The target is a SigE family RNA polymerase sigma factor from Nocardioides, possibly a single domain of it.

Target sequence: MTRRDERLFVEFVAAHQERLRRAAFLITGDWASADDVTQEALVRLYVAMPRLGDLDSPMAYARRTVVNVAIDAARKRGTRERYEAREPVPPPSPDVAGAYAERTVVVAALEALAPRQRAVVVLRYFEDLSVEQTAQVMGCSPGTVKSQTARGLDTLRHALVEAGWHHEVELEVSE

Starting minibinder sequence: PSDAERAEMERIRRRFRRIKRRLAEAKAAGDKKAISDLSFDMILLLMETNLFFPGLYEELMEELRRDA

Backbone model:
């Protein structure tokens, strides 16, 4: 690792760490897992960075790592929760803290998607990647991205409706 | 906010403006499917913004209300 490579890595972390962390959180559903995923992705980038060619971007590499590790973490969490489930903790009672509840609804709705499908939706709509960029990150065809996006958005839409979530945004935008 | 947070908020503002423009075009064309899809895109963007940048969320919601 040269001094220039180290400077570029430090600049990358300063610019992009929180964006990677938020993407990891949307896939894993919890901040502890998201922090672990992000740390692993940055360590792997640090090791790989001197070997990245002109056509490979540090962000594309890190994002691919985040997605792969986050999907694995979400699958392990889902398996553990199914095994341990059946004594559900009741959700907090509805109260006047509606703004806080609104901020967490999208996370709960994303958990209705299977982890790989969730990752596709996160890349397409939260990271604003193209179908082609998403396909490259996911290691699948653009056709697979399109179908997983359509199915994922349909599931997400139903989950939001079932949560009884009606938002001023939907009224303002749908007119 | 850090330089990285400002850059991310600007990225969100650009996405917001793009979705608004495309919604206006879809409404002018009477394209019901595009209106539905773009409305949901906007809802997702605003829910993400509320989750991570609630101050920006309030700013964008005020803008939508003024334009309505």
């Amino acid at each position: 690792m040269t001094r220039r490579d180290e400077r570029l890595f430090v600049e990358f972390v300063a610019a992009h760490q929180e964006r990677l962390r938020r993407a990891a959180f949307l896939i894993t559903g919890d901040w502890a897992s998201a922090d672990d995923v992000t740390q692993e992705a940055l360590v792997r980038l640090y090791v790989a960075m001197p070997r990245l060619g002109d056509l490979d971007s540090p962000m594309a590499y890190a994002r691919r790592t985040v997605v792969n590790v986050a999907i694995d973490a979400a699958r392990k969490r889902g398996t553990r929760e199914r095994y341990e489930a059946r004594e559900p903790v009741p959700p907090p009672s509805p109260d006047v803290a509606g703004a806080y509840a609104e901020r967490t609804v999208v996370v709960a709705a994303l958990e209705a998607l299977a982890p790989r499908q969730r990752a596709v939706v996160v890349l397409r709509y939260f990271e604003d990647l193209s179908v082609e960029q998403t396909a490259q990150v996911m290691g699948c065809s653009p056709g697979t991205v399109k179908s997983q996006t359509a199915r994922g958005l349909d599931t997400l839409r139903h989950a939001l409706v079932e949560a009884g979530w009606h938002h001023e945004v939907e009224l303002e935008v749908s007119e | 906010p850090s330089d990285a947070e400002r850059a991310e908020m600007e990225r969100i503002r650009r996405r917001f403006r793009r979705i608004k423009r495309r919604l206006a075009e879809a409404k002018a064309a009477g394209d019901k499917k595009a209106i539905s899809d773009l409305s949901f895109d906007m809802i997702l963007l605003l829910m993400e913004t509320n989750l991570f940048f609630p101050g920006l969320y309030e700013e964008l919601m005020e803008e939508l209300r003024r334009d309505a």

All structures and binding effects described here are computed; none is measured.

What does p.Met47His do to the strength of the complex?

Prediction: Nothing notable. In the binder's second helix, Met47 lies against the target's Val105, Val106, Leu160 and Trp165. The more polar histidine keeps only Val106 and Trp165, suggesting that this hydrophobic patch tolerates partial coverage. The starting sequence remains the working design.

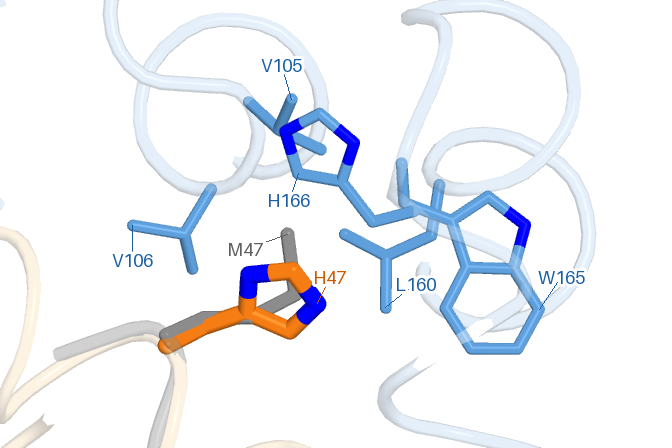
p.Met47His beside target Val105, Val106, Leu160 and Trp165, with the old side chain gray, the new one orange and target residues blue. Here and below, any dashes link polar atoms that lie close in one sampled model; some don't hold up in repeat predictions, and the text doesn't count them.

Suppose p.Leu44Phe were introduced into the binder. What would happen to its binding?

Prediction: It would probably weaken sharply. Leu44, also in the second helix, rests on the target's Tyr125 and Leu156. With phenylalanine, no reliable bound arrangement emerges, so the new contacts are unknown. The larger, rigid ring may simply not fit. Leu44 stays.

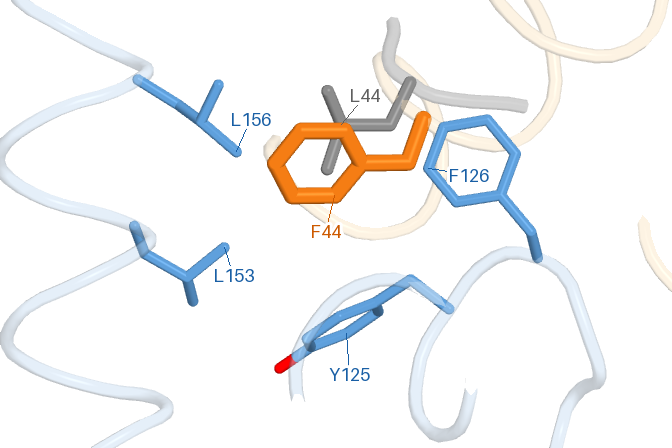
p.Leu44Phe near target Tyr125, Phe126, Leu153 and Leu156.

What is the expected binding outcome of p.Ala68Phe?

Prediction: Probably much diminished binding. The binder's last residue, Ala68, only grazes the target's Glu172, whereas phenylalanine lies against both Glu172 and Val173. The added contact does not explain the loss, and the mutation is dropped.

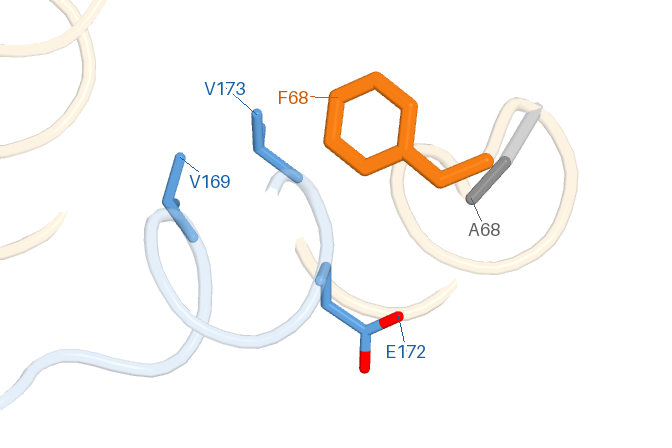
p.Ala68Phe near target Val169, Glu172 and Val173.

Would the p.Asp41Glu variant outcompete the working design for the target?

Prediction: Yes, plausibly it would. Both side chains reach from the second helix to the target's Tyr125. The longer glutamate also approaches the like-charged target Asp128, while binder Leu44 gains contact with target Phe126. Better local packing may outweigh the repulsion. Glu41 enters the working design.

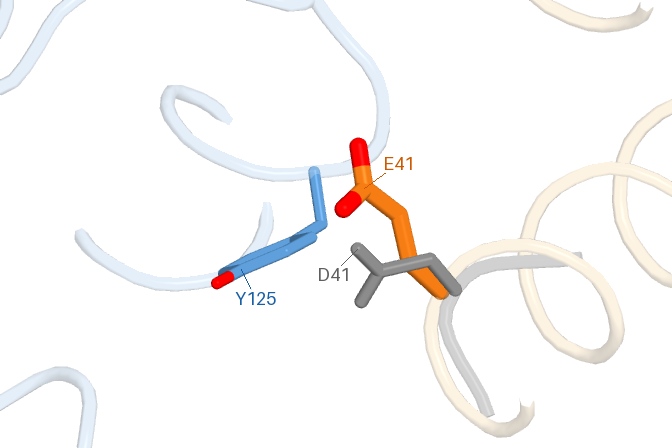
p.Asp41Glu beside target Tyr125.

Could p.Glu41Lys weaken the interaction with the target?

Prediction: Yes, it likely weakens it greatly. Lysine keeps the contact with target Tyr125 and replaces the repulsion from Asp128 with a salt bridge, while binder Arg65 loses its packing against target Glu172. These contacts do not account for so large a drop, a reminder that pairing opposite charges guarantees nothing. Glu41 stays.

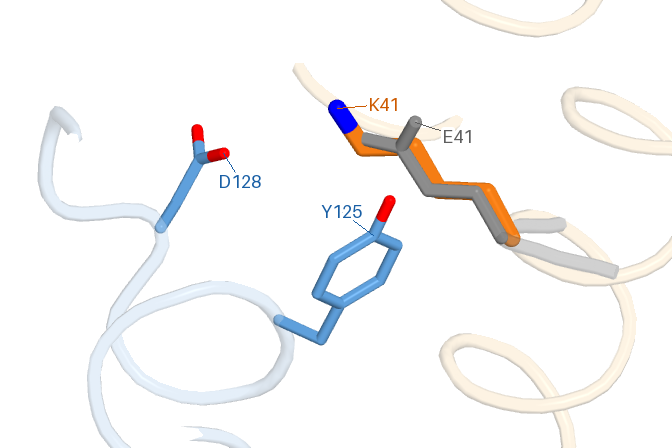
p.Glu41Lys beside target Tyr125 and Asp128.

If p.Phe52Thr is introduced, what happens to binding?

Prediction: Binding decreases steeply. At the end of the second helix, Phe52 spans the target's Arg22, Phe25, Leu26 and Trp31. Small, polar threonine reaches only Arg22, and binder Leu46, Met47 and Phe53 each lose a contact too. The ring appears to anchor this part of the interface, and it is retained.

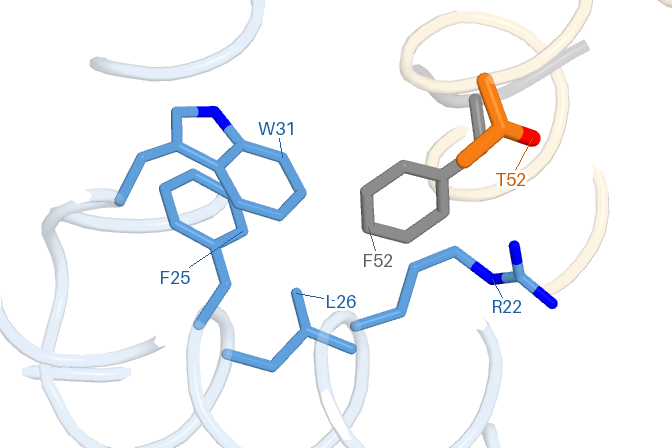
p.Phe52Thr near target Arg22, Phe25, Leu26 and Trp31.

What does p.Arg15Trp do to the strength of the complex?

Prediction: It weakens it. From the first helix, Arg15 hydrogen-bonds to the backbone of target Tyr125 and lies against Asp128. Tryptophan touches the whole stretch from Tyr125 to Asp128 but loses that bond, and binder Glu48 comes close to the like-charged target Glu127. This acidic stretch probably suits a positive hydrogen-bond donor better than a broad ring. Arg15 stays.

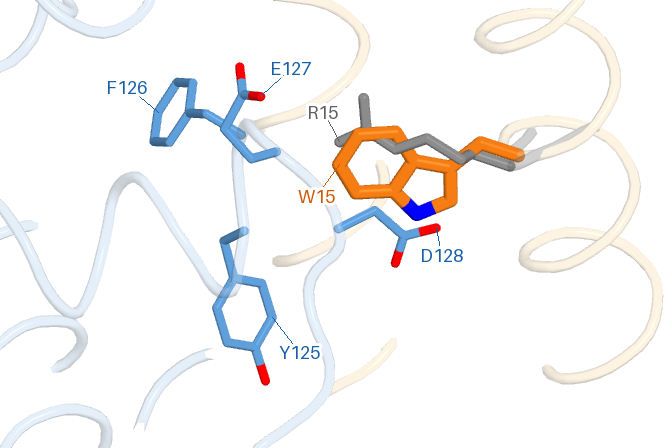
p.Arg15Trp beside target Tyr125, Phe126, Glu127 and Asp128.

Suppose the binder carried p.Glu8Asp. What would happen to its binding?

Prediction: It would likely improve. Both acids form a salt bridge from the first helix to the target's Arg22, so the contacts alone do not explain the gain. The shorter aspartate may give up less freedom of movement in making the pair. Asp8 joins Glu41 in the working design.

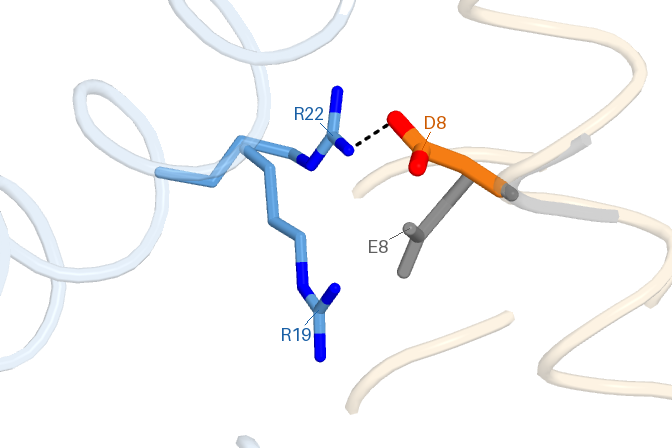
p.Glu8Asp near target Arg19 and Arg22.

What is the expected effect of p.Ile43Thr on binding?

Prediction: Probably improved binding. Ile43, in the second helix, contacts the target's Trp165 and Glu170; threonine keeps only Trp165. A smaller, more polar side chain may be easier to accommodate between an aromatic ring and an acid. Thr43 is carried forward.

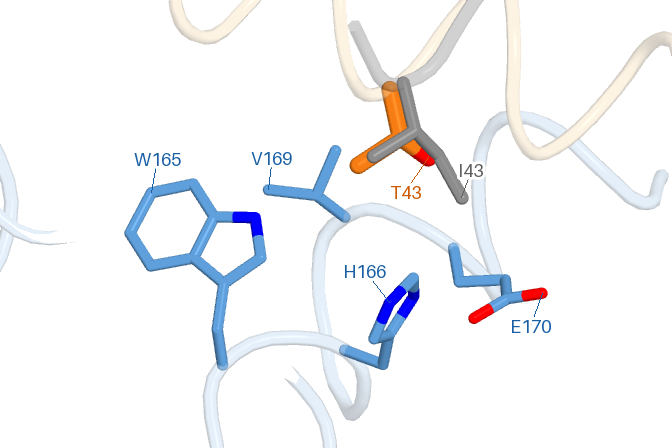
p.Ile43Thr near target Trp165, His166, Val169 and Glu170.

Would the p.Phe52Leu variant outcompete the working design?

Prediction: No, plausibly it would lose by a wide margin. Like threonine in the earlier step, leucine keeps target Arg22 but gives up Phe25, Leu26 and Trp31. Binder Leu51 and Phe53 also lose contacts, and a new hydrogen bond from binder Thr43 to target Glu170 does not compensate. Hydrophobicity alone seems insufficient without the ring's size and flat shape. Phe52 stays.

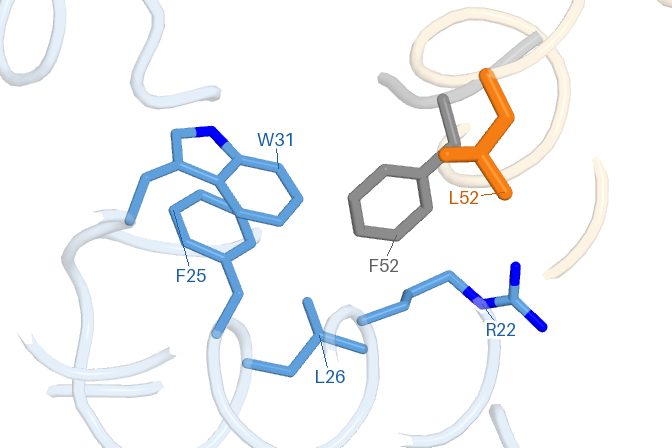
p.Phe52Leu near target Arg22, Phe25, Leu26 and Trp31.

Could p.Leu51Pro weaken the interaction with the target?

Prediction: Yes, it likely does, and severely. Leu51 sits against the target's Phe25. Proline touches Arg103 instead, and binder Leu44 loses target Phe126. Lacking a backbone amide hydrogen, proline may also distort the second helix just before Phe52. The mutation is set aside.

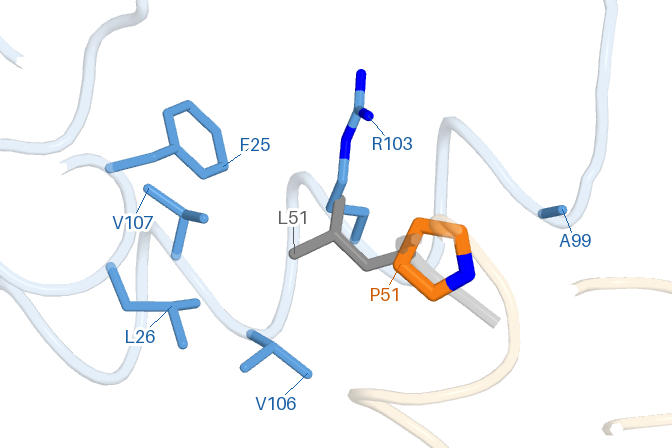
p.Leu51Pro near target Phe25, Leu26, Arg103, Val106 and Val107.

With p.Asp8Pro, what happens to binding?

Prediction: Binding falls sharply. Asp8 both packs against target Arg22 and pairs with its charge, whereas proline merely brushes it. Binder Ala4 and Leu44 also lose touch with target Ala15 and Phe126, respectively. The missing salt bridge and a disturbed first helix could both contribute. Asp8 stays.

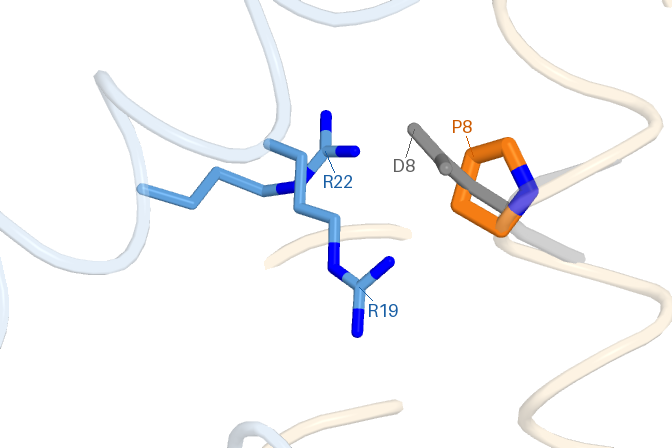
p.Asp8Pro near target Arg19 and Arg22.

What does p.Leu51Arg do to the strength of the complex?

Prediction: It weakens it, though less than proline does. Arginine keeps leucine's contact with target Phe25 and adds Val106, but binder Leu44 again loses target Phe126. A charge is probably unwelcome among these hydrophobic side chains, and both replacements may shift the helix. Leu51 is kept.

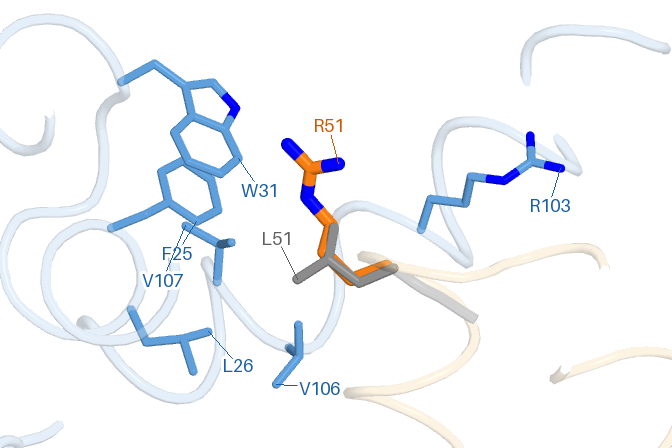
p.Leu51Arg near target Phe25, Arg103, Val106 and Val107.

Suppose p.Met61Leu were introduced. What would happen to binding?

Prediction: Probably little change at all. Met61, in the third helix, only skims the target's Val169 and Glu172. Leucine makes no lasting target contact, while binder Leu51 picks up target Val107. Position 61 seems to contribute little, and the working design keeps methionine.

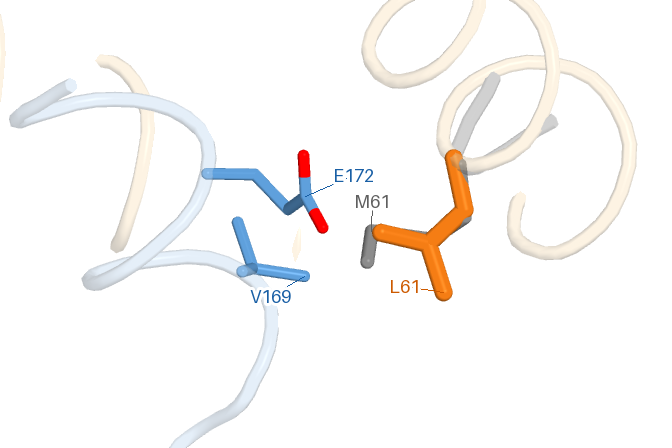
p.Met61Leu near target Val169 and Glu172.

What is the expected binding outcome of p.Met47Leu?

Prediction: Probably unchanged binding. Leucine covers the same target residues as methionine: Val105, Val106, Leu160 and Trp165. Together with the histidine result, this suggests that the site accepts several medium-sized side chains. Met47 stays.

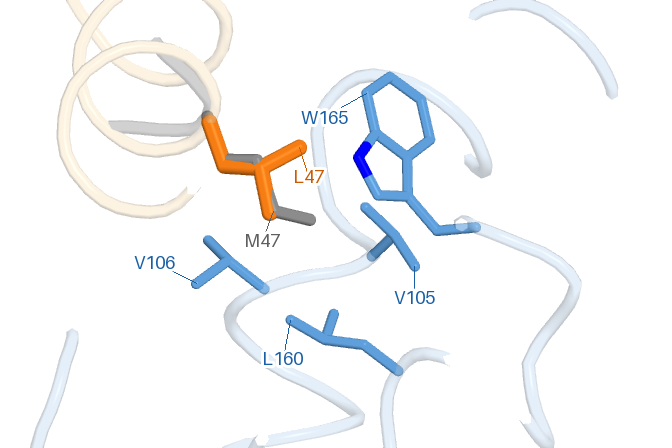
p.Met47Leu beside target Val105, Val106, Leu160 and Trp165.

The best design overall combines p.Glu8Asp, p.Asp41Glu and p.Ile43Thr. Its modelled interface is confident, and it is predicted to bind far better than the starting design.

Final sequence: PSDAERADMERIRRRFRRIKRRLAEAKAAGDKKAISDLSFEMTLLLMETNLFFPGLYEELMEELRRDA

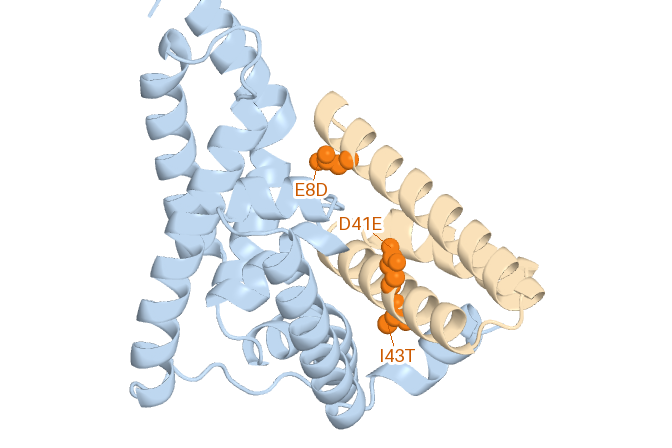
The whole final complex, with the target pale blue, the binder pale orange and side chains that differ from the start as orange spheres.

What does this target want from a binder?

The predictions favor a closely fitted, largely hydrophobic second helix. Binder position 52 needs an aromatic ring against target Phe25, Leu26 and Trp31. Leucine suits position 51, against target Phe25, and position 44, against target Phe126 and Leu156. Position 47 accepts methionine, leucine or histidine. Binder Phe40 also covers a broad patch, including target Leu153, Leu156 and Leu160, but is untested.

Around this core, the predictions favor particular polar side chains on the binder: Asp8 paired with target Arg22, Arg15 bonded to the backbone of target Tyr125 and Phe126, Glu41 against target Tyr125, and Thr43 beside target Trp165.

They argue against proline at helical positions 8 and 51, positive charge at 41 or 51, smaller side chains at 52, and bulky rings at 15, 44 or 68. Extra contacts alone are a poor guide: all three predicted gains come from modest changes in side-chain length or polarity.